# Substitutions in a helical minibinder against a DUF1415 protein

The starting design is a helical minibinder of 67 residues that meets its target, a DUF1415 domain-containing protein from Pseudomonadota, mainly through its first and fourth helices. All structures and binding effects here are predictions from a model, not measurements.

Target sequence: MPDSRRAEQQTRRWLEEFVVGLNLCPFAKPLLGSQQLRVAVCEDANDQPLQTFFLTELDRLQSTPETETATSLLVFTGALAGFDDYLAFLDHVQELVYQSGLEGVVQLASFHPNYQFEGEPQDAASHFSNRSPWPTIHLIREDMLERALADFPDPAGIPERNIATLDALGATELQARWEAIKR

Starting design: MISLEELVRRALRFHIFQFHVPFEDFLEVILSGDEDEVEEFERKLNRFEPRQFRRFRELYREYLESQ

In silico complex, binder last:
């Protein structure tokens, strides 16, 4: 599907230009351009196919060696455009992770075009750390992340450093870069 | 049964992707017995974040009961 391929390309450009390019996730660089980074696109609009897609990809990650698929980005192009709908879906699938016995094994990270951190001004540049071009759920192997953090100085400081980086560029510049990816 | 060390490590791994709140503030509230402090903190979270936050508090309570 042309839309699915385009969404994957936009997501990989966002990873290159924002996540890695601005050092927002210091663990992402080795995965960029590797086959270990899976980007899976769901074009469905209805809840049942969305849930089925999530569970399928969760199972795939758990049944695939880390050396083959280190992490997965689940990209939703047919649904979840409203941030509240996205958060409701994210909450639902977090419960599925618990029910699957994967607590402490797989973590979900959240990304959305309209992402907003609570308690931050609506126009804050810092929201751009999580503003993907499409609604996205990141499936993260907890043990892989723990190994990456073991070699990283001051991991608790990552969010503060991201805020500072994004504030220095400013929301107007970040929005322009984001819109260029969506073109 | 989760150890306190593992609880703290899980909280850190969650915090670096989900929060702009300092980690020490996040951890302090996970371990808090002050329900007014907890409720005030929860109002700062997106809808998804309260579920994981409450789970961390539940794990801490289980740790305490096992001591």
């Amino acid at each position: 599907m042309p839309d699915s391929r385009r969404a994957e390309q936009q997501t990989r450009r966002w990873l290159e230009e924002f996540v890695v390019g601005l050092n927002l996730c210091p663990f992402a660089k080795p995965l960029l351009g590797s086959q270990q980074l899976r980007v899976a696109v769901c074009e469905d609009a209805n809840d049942q196919p969305l849930q089925t897609f999530f569970l399928t990809e969760l199972d795939r990650l758990q049944s695939t060696p880390e050396t083959e698929t280190a992490t997965s980005l689940l990209v939703f192009t047919g649904a979840l455009a409203g941030f509240d709908d996205y958060l409701a879906f994210l909450d639902h699938v977090q419960e599925l992770v618990y029910q699957s016995g994967l607590e402490g094994v797989v973590q979900l990270a959240s990304f959305h075009p309209n992402y907003q951190f609570e308690g931050e001004p609506q126009d804050a540049a810092s929201h751009f750390s999580n503003r993907s071009p499409w609604p996205t759920i990141h499936l993260i192997r907890e043990d892989m992340l723990e190994r990456a953090l073991a070699d990283f100085p001051d991991p608790a400081g990552i969010p503060e450093r991201n805020i500072a980086t994004l504030d220095a560029l400013g929301a107007t510049e970040l929005q322009a870069r984001w819109e260029a990816i969506k073109r | 049964m989760i150890s306190l060390e593992e609880l703290v490590r899980r909280a850190l791994r969650f915090h670096i992707f989900q929060f702009h709140v300092p980690f020490e503030d996040f951890l302090e509230v996970i371990l808090s017995g002050d329900e007014d402090e907890v409720e005030e903190f929860e109002r700062k979270l997106n809808r998804f974040e309260p579920r994981q936050f409450r789970r961390f508090r539940e794990l801490y309570r289980e740790y305490l009961e096992s001591q």

On the binder's first helix, Arg9 and Arg13 reach acidic target side chains, Leu12, Ile16 and Phe17 meet nonpolar ones, and Gln18 hydrogen-bonds to a strand. His20, in the following loop, lies against the target's Phe117. The fourth helix sets Phe48, Arg51 and Arg55 along the target surface from Leu90 to Glu103. Each mutant is compared with the working design, initially this one, and its substitutions carry forward only where stated.

## R13P/F48W

This mutant is computed to be strongly unfavorable, with no reliable binding pose. Arg13 formed salt bridges with the target's Glu142 and Glu146, while Phe48 rested against its Leu90 and Gln94. Proline removes the charge and probably distorts the first helix, though the bulkier tryptophan could also contribute.

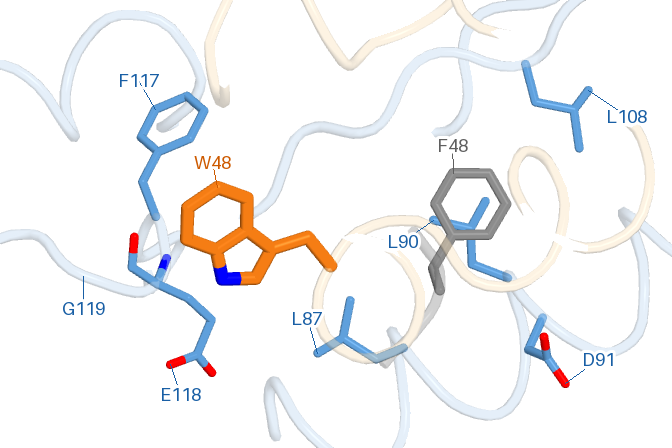
F48W overlaid on the earlier pose near target Leu87, Leu90 and Phe117, with the old side chain gray, the new one orange and target residues blue. Each close-up shows one of several predicted models, with close polar atoms joined by dashes; some don't hold up in repeat predictions, and the text doesn't count them.

## Q18N/H20R

The computed effect is essentially neutral. The shorter Asn18 loses glutamine's hydrogen bonds to the target's Leu108 backbone and Ser110. Arg20 keeps histidine's contacts with target Phe117 and Ile163, leaves Ser126 and hydrogen-bonds to Ser129. Gain and loss may cancel, or both positions may be tolerant.

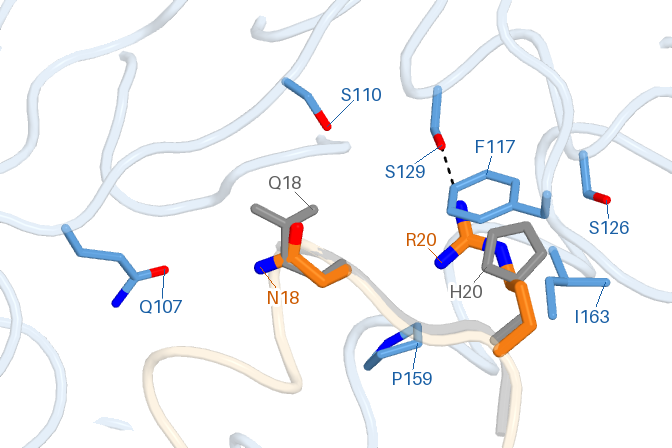
H20R and Q18N with target Ser110, Phe117, Ser129 and Ile163.

## H15Y/F23Y

Together these tyrosines are computed to be highly unfavorable, and the binder cannot be placed with confidence. His15 lay against the target's Pro159, and Phe23, on the second helix, against its Ala156. Both side chains grow, perhaps beyond the room available.

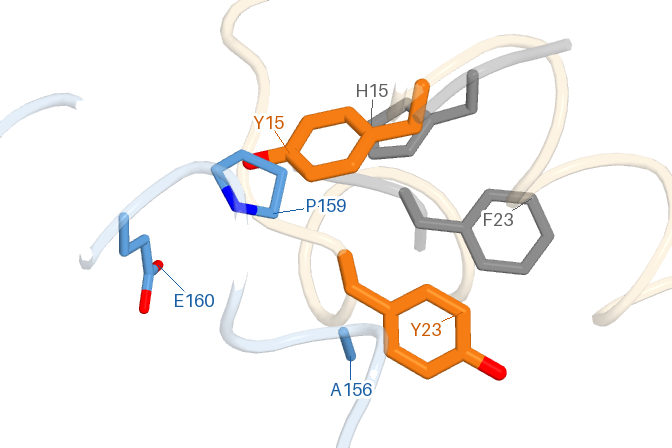
H15Y and F23Y beside target Ala156, Pro159 and Glu160.

## I16M/R55T

This pair is also computed to be very unfavorable, leaving the pose uncertain. Ile16 contacted the target's Leu145, and Arg55 lay against its Tyr98 while pairing with Glu103. Flexible methionine may fit less snugly than isoleucine, and threonine is short and a poor helix former, but their effects cannot be separated.

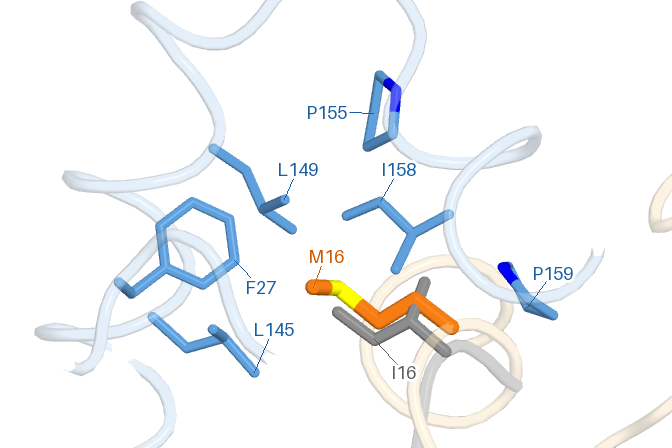
I16M among target Phe27, Leu145, Leu149 and Ile158.

## I16P/F48W

The mutant is computed to be strongly unfavorable and has no dependable pose. Proline probably disrupts the helix where Ile16 met target Leu145. Tryptophan again replaces the phenylalanine beside target Leu90, but having appeared only alongside a helical proline, it cannot be judged alone.

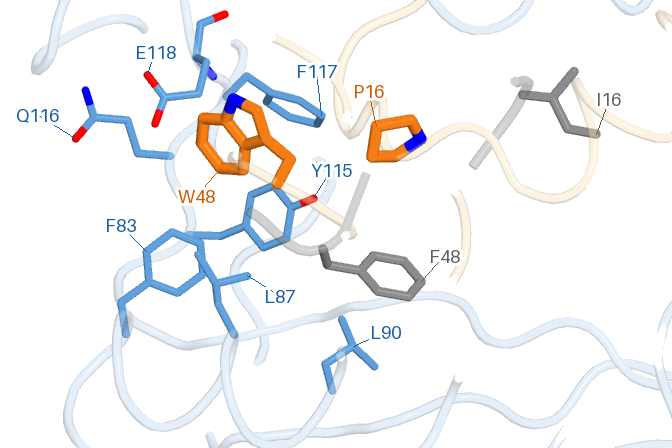
F48W and I16P overlaid on the earlier pose, with target Phe83, Leu87, Leu90 and Phe117.

## R10K/F19Y

These conservative substitutions are computed to be unfavorable by a wide margin. Lys10 only grazes target Gly104, where arginine sat closely. Tyr19 keeps phenylalanine's faint contact with target Pro159 but not with Phe117. The binder's Arg13 also loses its backbone hydrogen bond to target Gln107, and His15 leaves Pro159, suggesting that the first helix shifts.

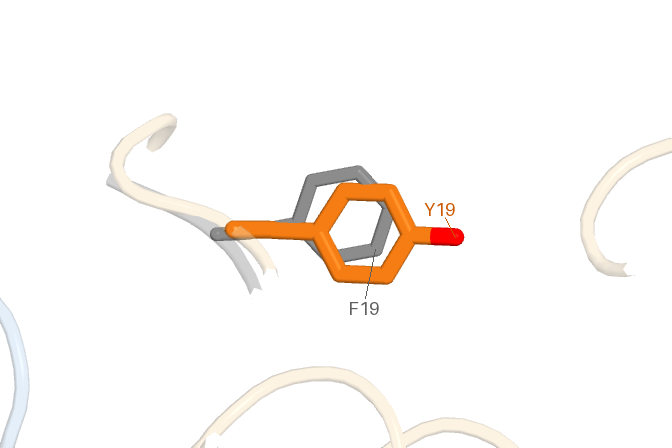
F19Y, with no target residue close enough to be drawn.

## F19L/K44E

This combination is computed to be favorable and becomes the working design. Like the residues they replace, Leu19 only brushes the target's Phe117 and Pro159, and Glu44, on the third helix, its Glu118. However, the binder's His20 now rests against target Glu120 and hydrogen-bonds to it. The loop may settle differently, though neither substitution can take sole credit.

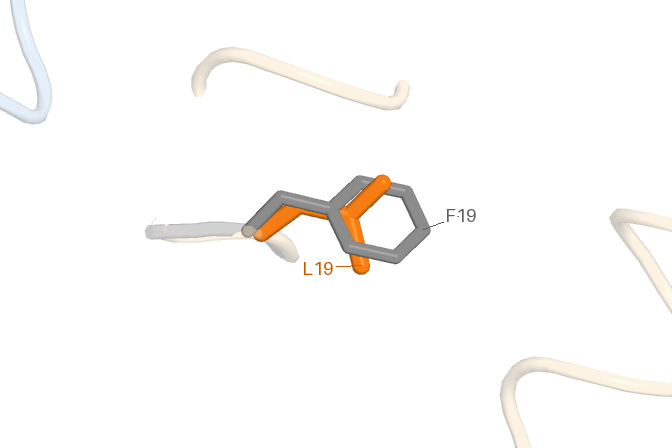
F19L, with no target residue within drawing range.

## I16F/H20Y

Enlarging both residues is computed to be highly unfavorable, and no convincing pose remains. In the working design Ile16 contacts target Leu149, while His20 nestles among target Phe117, Glu120, Ser126 and Ile163. Rigid, larger rings may crowd these sites, even though flexible arginine was accommodated at position 20.

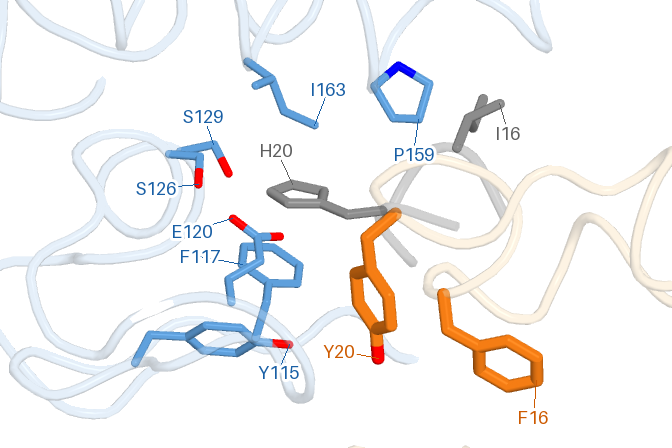
H20Y and I16F overlaid on the earlier pose, with target Phe117, Glu120, Ser126 and Ile163.

## F14N/Q18M

The pair is computed to be very unfavorable, with the binder's placement unresolved. Methionine cannot reproduce Gln18's hydrogen bonds to target Leu108 and Ser110, but the asparagine mutant lost those without a net penalty. Phe14 only skimmed target Gln107, so replacing it may instead disturb the binder's own fold.

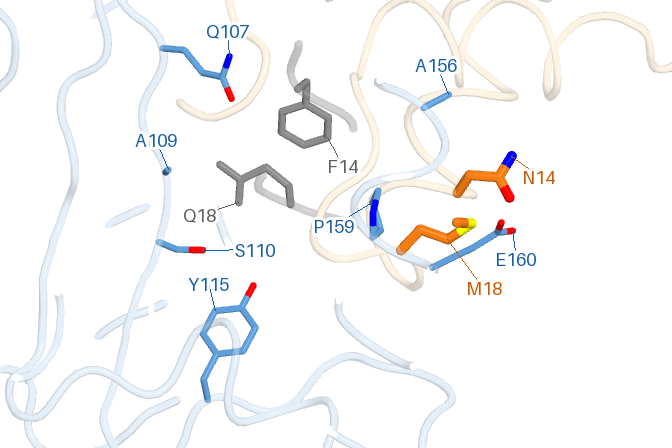
Q18M and F14N overlaid on the earlier pose, with target Gln107, Ala109 and Ser110.

## R47V/L59K

These fourth-helix substitutions are computed to be strongly unfavorable and yield no trustworthy pose. Arg47 made only glancing contact with the target's Asp84 and Leu87, as did Leu59 with its Glu103. Such slight contacts do not explain the result.

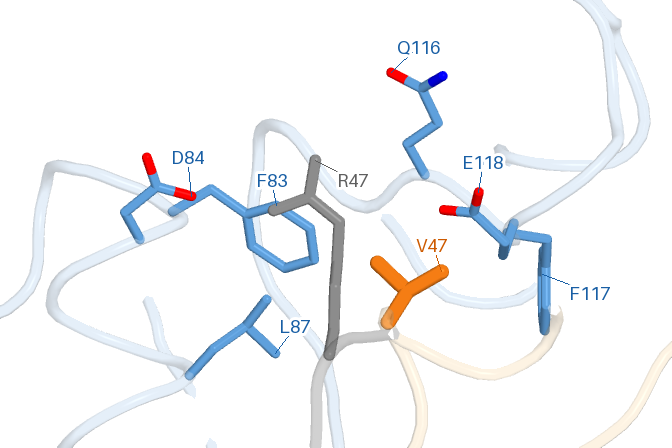
R47V near target Phe83, Asp84 and Leu87.

## F48Q/L59M

Here the change is computed to be heavily unfavorable. Phe48 sat firmly against target Leu90, whereas polar Gln48 merely brushes Leu87, Leu90 and Glu118. Met59 loses leucine's marginal contact with target Glu103. The binder's Arg51 also leaves target Gln94, and Gln52 loses its hydrogen bond to Tyr98, suggesting a loosened fourth helix.

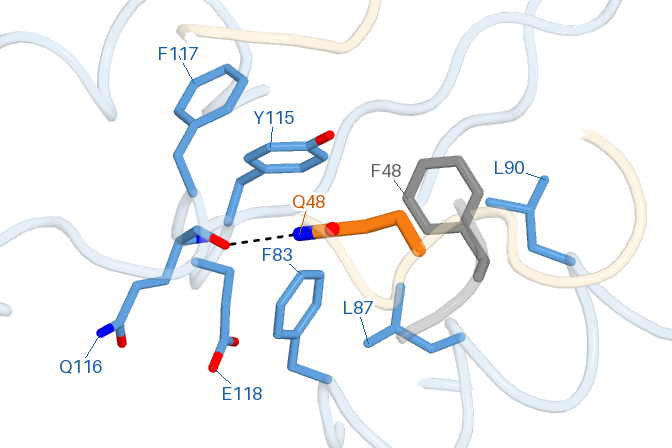
F48Q with target Phe83, Leu87, Leu90 and Glu118.

## R13K/R51H

This mutant is computed to be unfavorable, though less severely. Lys13 preserves the salt bridges to target Glu142 and Glu146 and the backbone hydrogen bond to Gln107. His51 trades arginine's salt bridges to target Asp91 and Glu95, and its contacts with Gln94 and Tyr98, for a hydrogen bond to Glu95. The shorter, largely uncharged histidine is therefore the likelier cause.

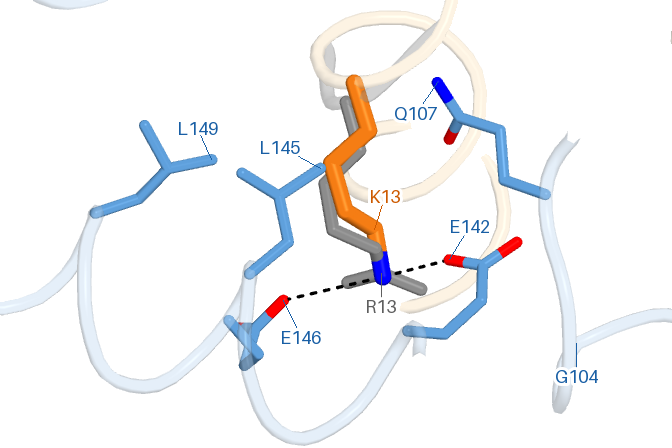
R13K with target Gln107, Glu142, Leu145 and Glu146.

## L12V/F17H

These substitutions are computed to be strongly unfavorable, and the pose becomes unreliable. Leu12 covered the target's Pro155 and Ala156, while Phe17 sat among its Cys25, Ala109, Ile140 and Leu145. Valine has less reach and histidine brings polarity into a hydrophobic pocket, so either could be responsible.

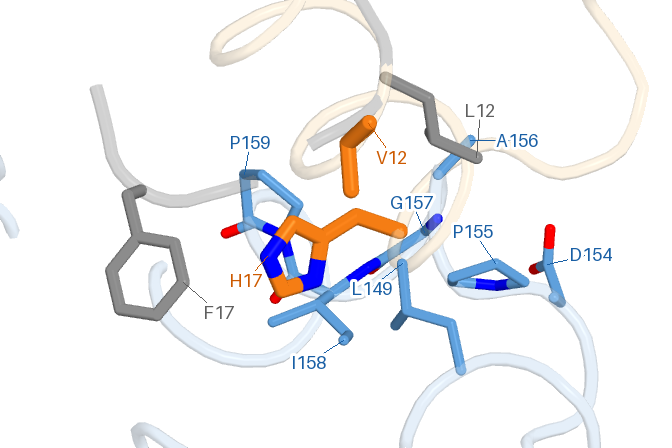
F17H and L12V overlaid on the earlier pose, with target Leu149, Pro155 and Ala156.

## F14N/R47M

Again the mutant is computed to be very unfavorable, without a credible pose. The original contacts, Phe14 with target Gln107 and Arg47 with target Asp84 and Leu87, were too light to account for this. Both positions have featured in earlier losses, but neither has been changed alone.

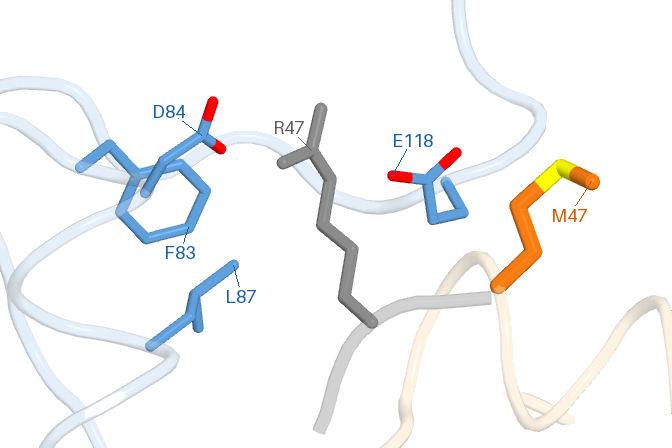
R47M overlaid on the earlier pose near target Asp84 and Leu87.

## E44K/P50V

The pair is computed to be strongly favorable and becomes the working design. The restored Lys44 lightly touches target Glu118, as glutamate did, and also Gly119. Neither proline nor valine at position 50 makes lasting target contact. Elsewhere, the binder's Phe17 gains contact with target His138, Gln18 with Ala109, and His20 hydrogen-bonds to Ser129, while Arg51 and Arg55 leave Tyr98. Removing proline may let the fourth helix reseat, and lysine may better suit the acidic loop, but their shares are unknown.

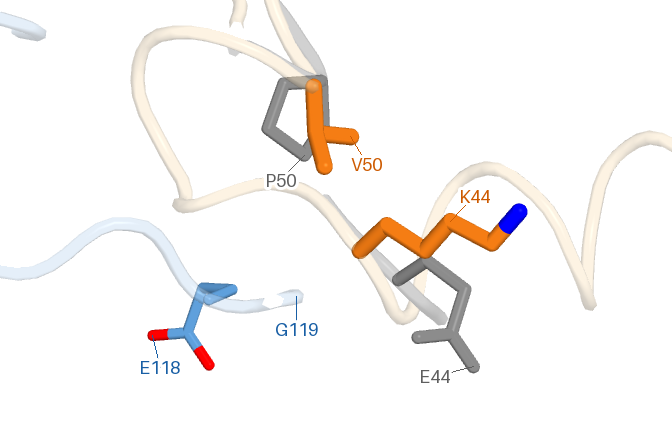
E44K and P50V, with target Glu118 and Gly119.

## E49D/R55M

This mutant is computed to be about neutral. Asp49 loses glutamate's hydrogen bond to target Tyr115, and Met55 loses arginine's salt bridge to Glu103. Meanwhile the binder's Phe17 gains a backbone hydrogen bond to target Asn130, and Gln18 bonds to the Ser110 backbone but leaves Ala109. These shifts may compensate, or the lost contacts may matter little.

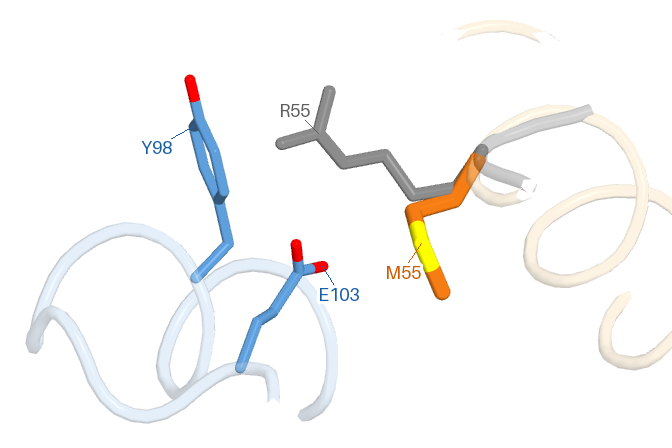
R55M beside target Tyr98 and Glu103.

## The final design and what the target wants

The best design overall is the one produced by E44K/P50V. It differs from the start only by F19L and P50V, yet its computed binding is far more favorable and its interface is confidently predicted.

Final design: MISLEELVRRALRFHIFQLHVPFEDFLEVILSGDEDEVEEFERKLNRFEVRQFRRFRELYREYLESQ

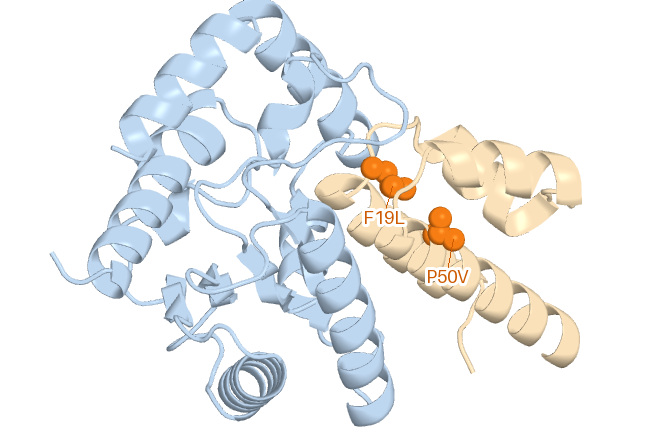
The final complex, with the target pale blue, the binder pale orange and side chains that differ from the start as orange spheres.

Because substitutions came in pairs, preferences at single positions remain inferences. The predictions favor an intact first helix presenting hydrophobic Leu12, Ile16 and Phe17 to the target's nonpolar surface around Ile140, Leu145 and Pro155, with His15 and Phe23 against its Ala156. They favor long, positive side chains at binder positions 9 and 13 for target Glu142 and Glu146, and at 51 for Asp91 and Glu95. Position 48 appears to need a hydrophobic ring against target Leu90, and position 20 a hydrogen-bond donor such as histidine or arginine near Ser129. Positions 18, 49 and 55 each accept some change.

The predictions argue against proline within the first helix, larger rings at positions 15, 16, 20 and 23, and polar replacements for Phe17 or Phe48. They also favor keeping Arg10 and the lightly contacting Phe14, Arg47 and Leu59, while preferring the design with Leu19 and Val50, which seem to act indirectly on how the binder sits.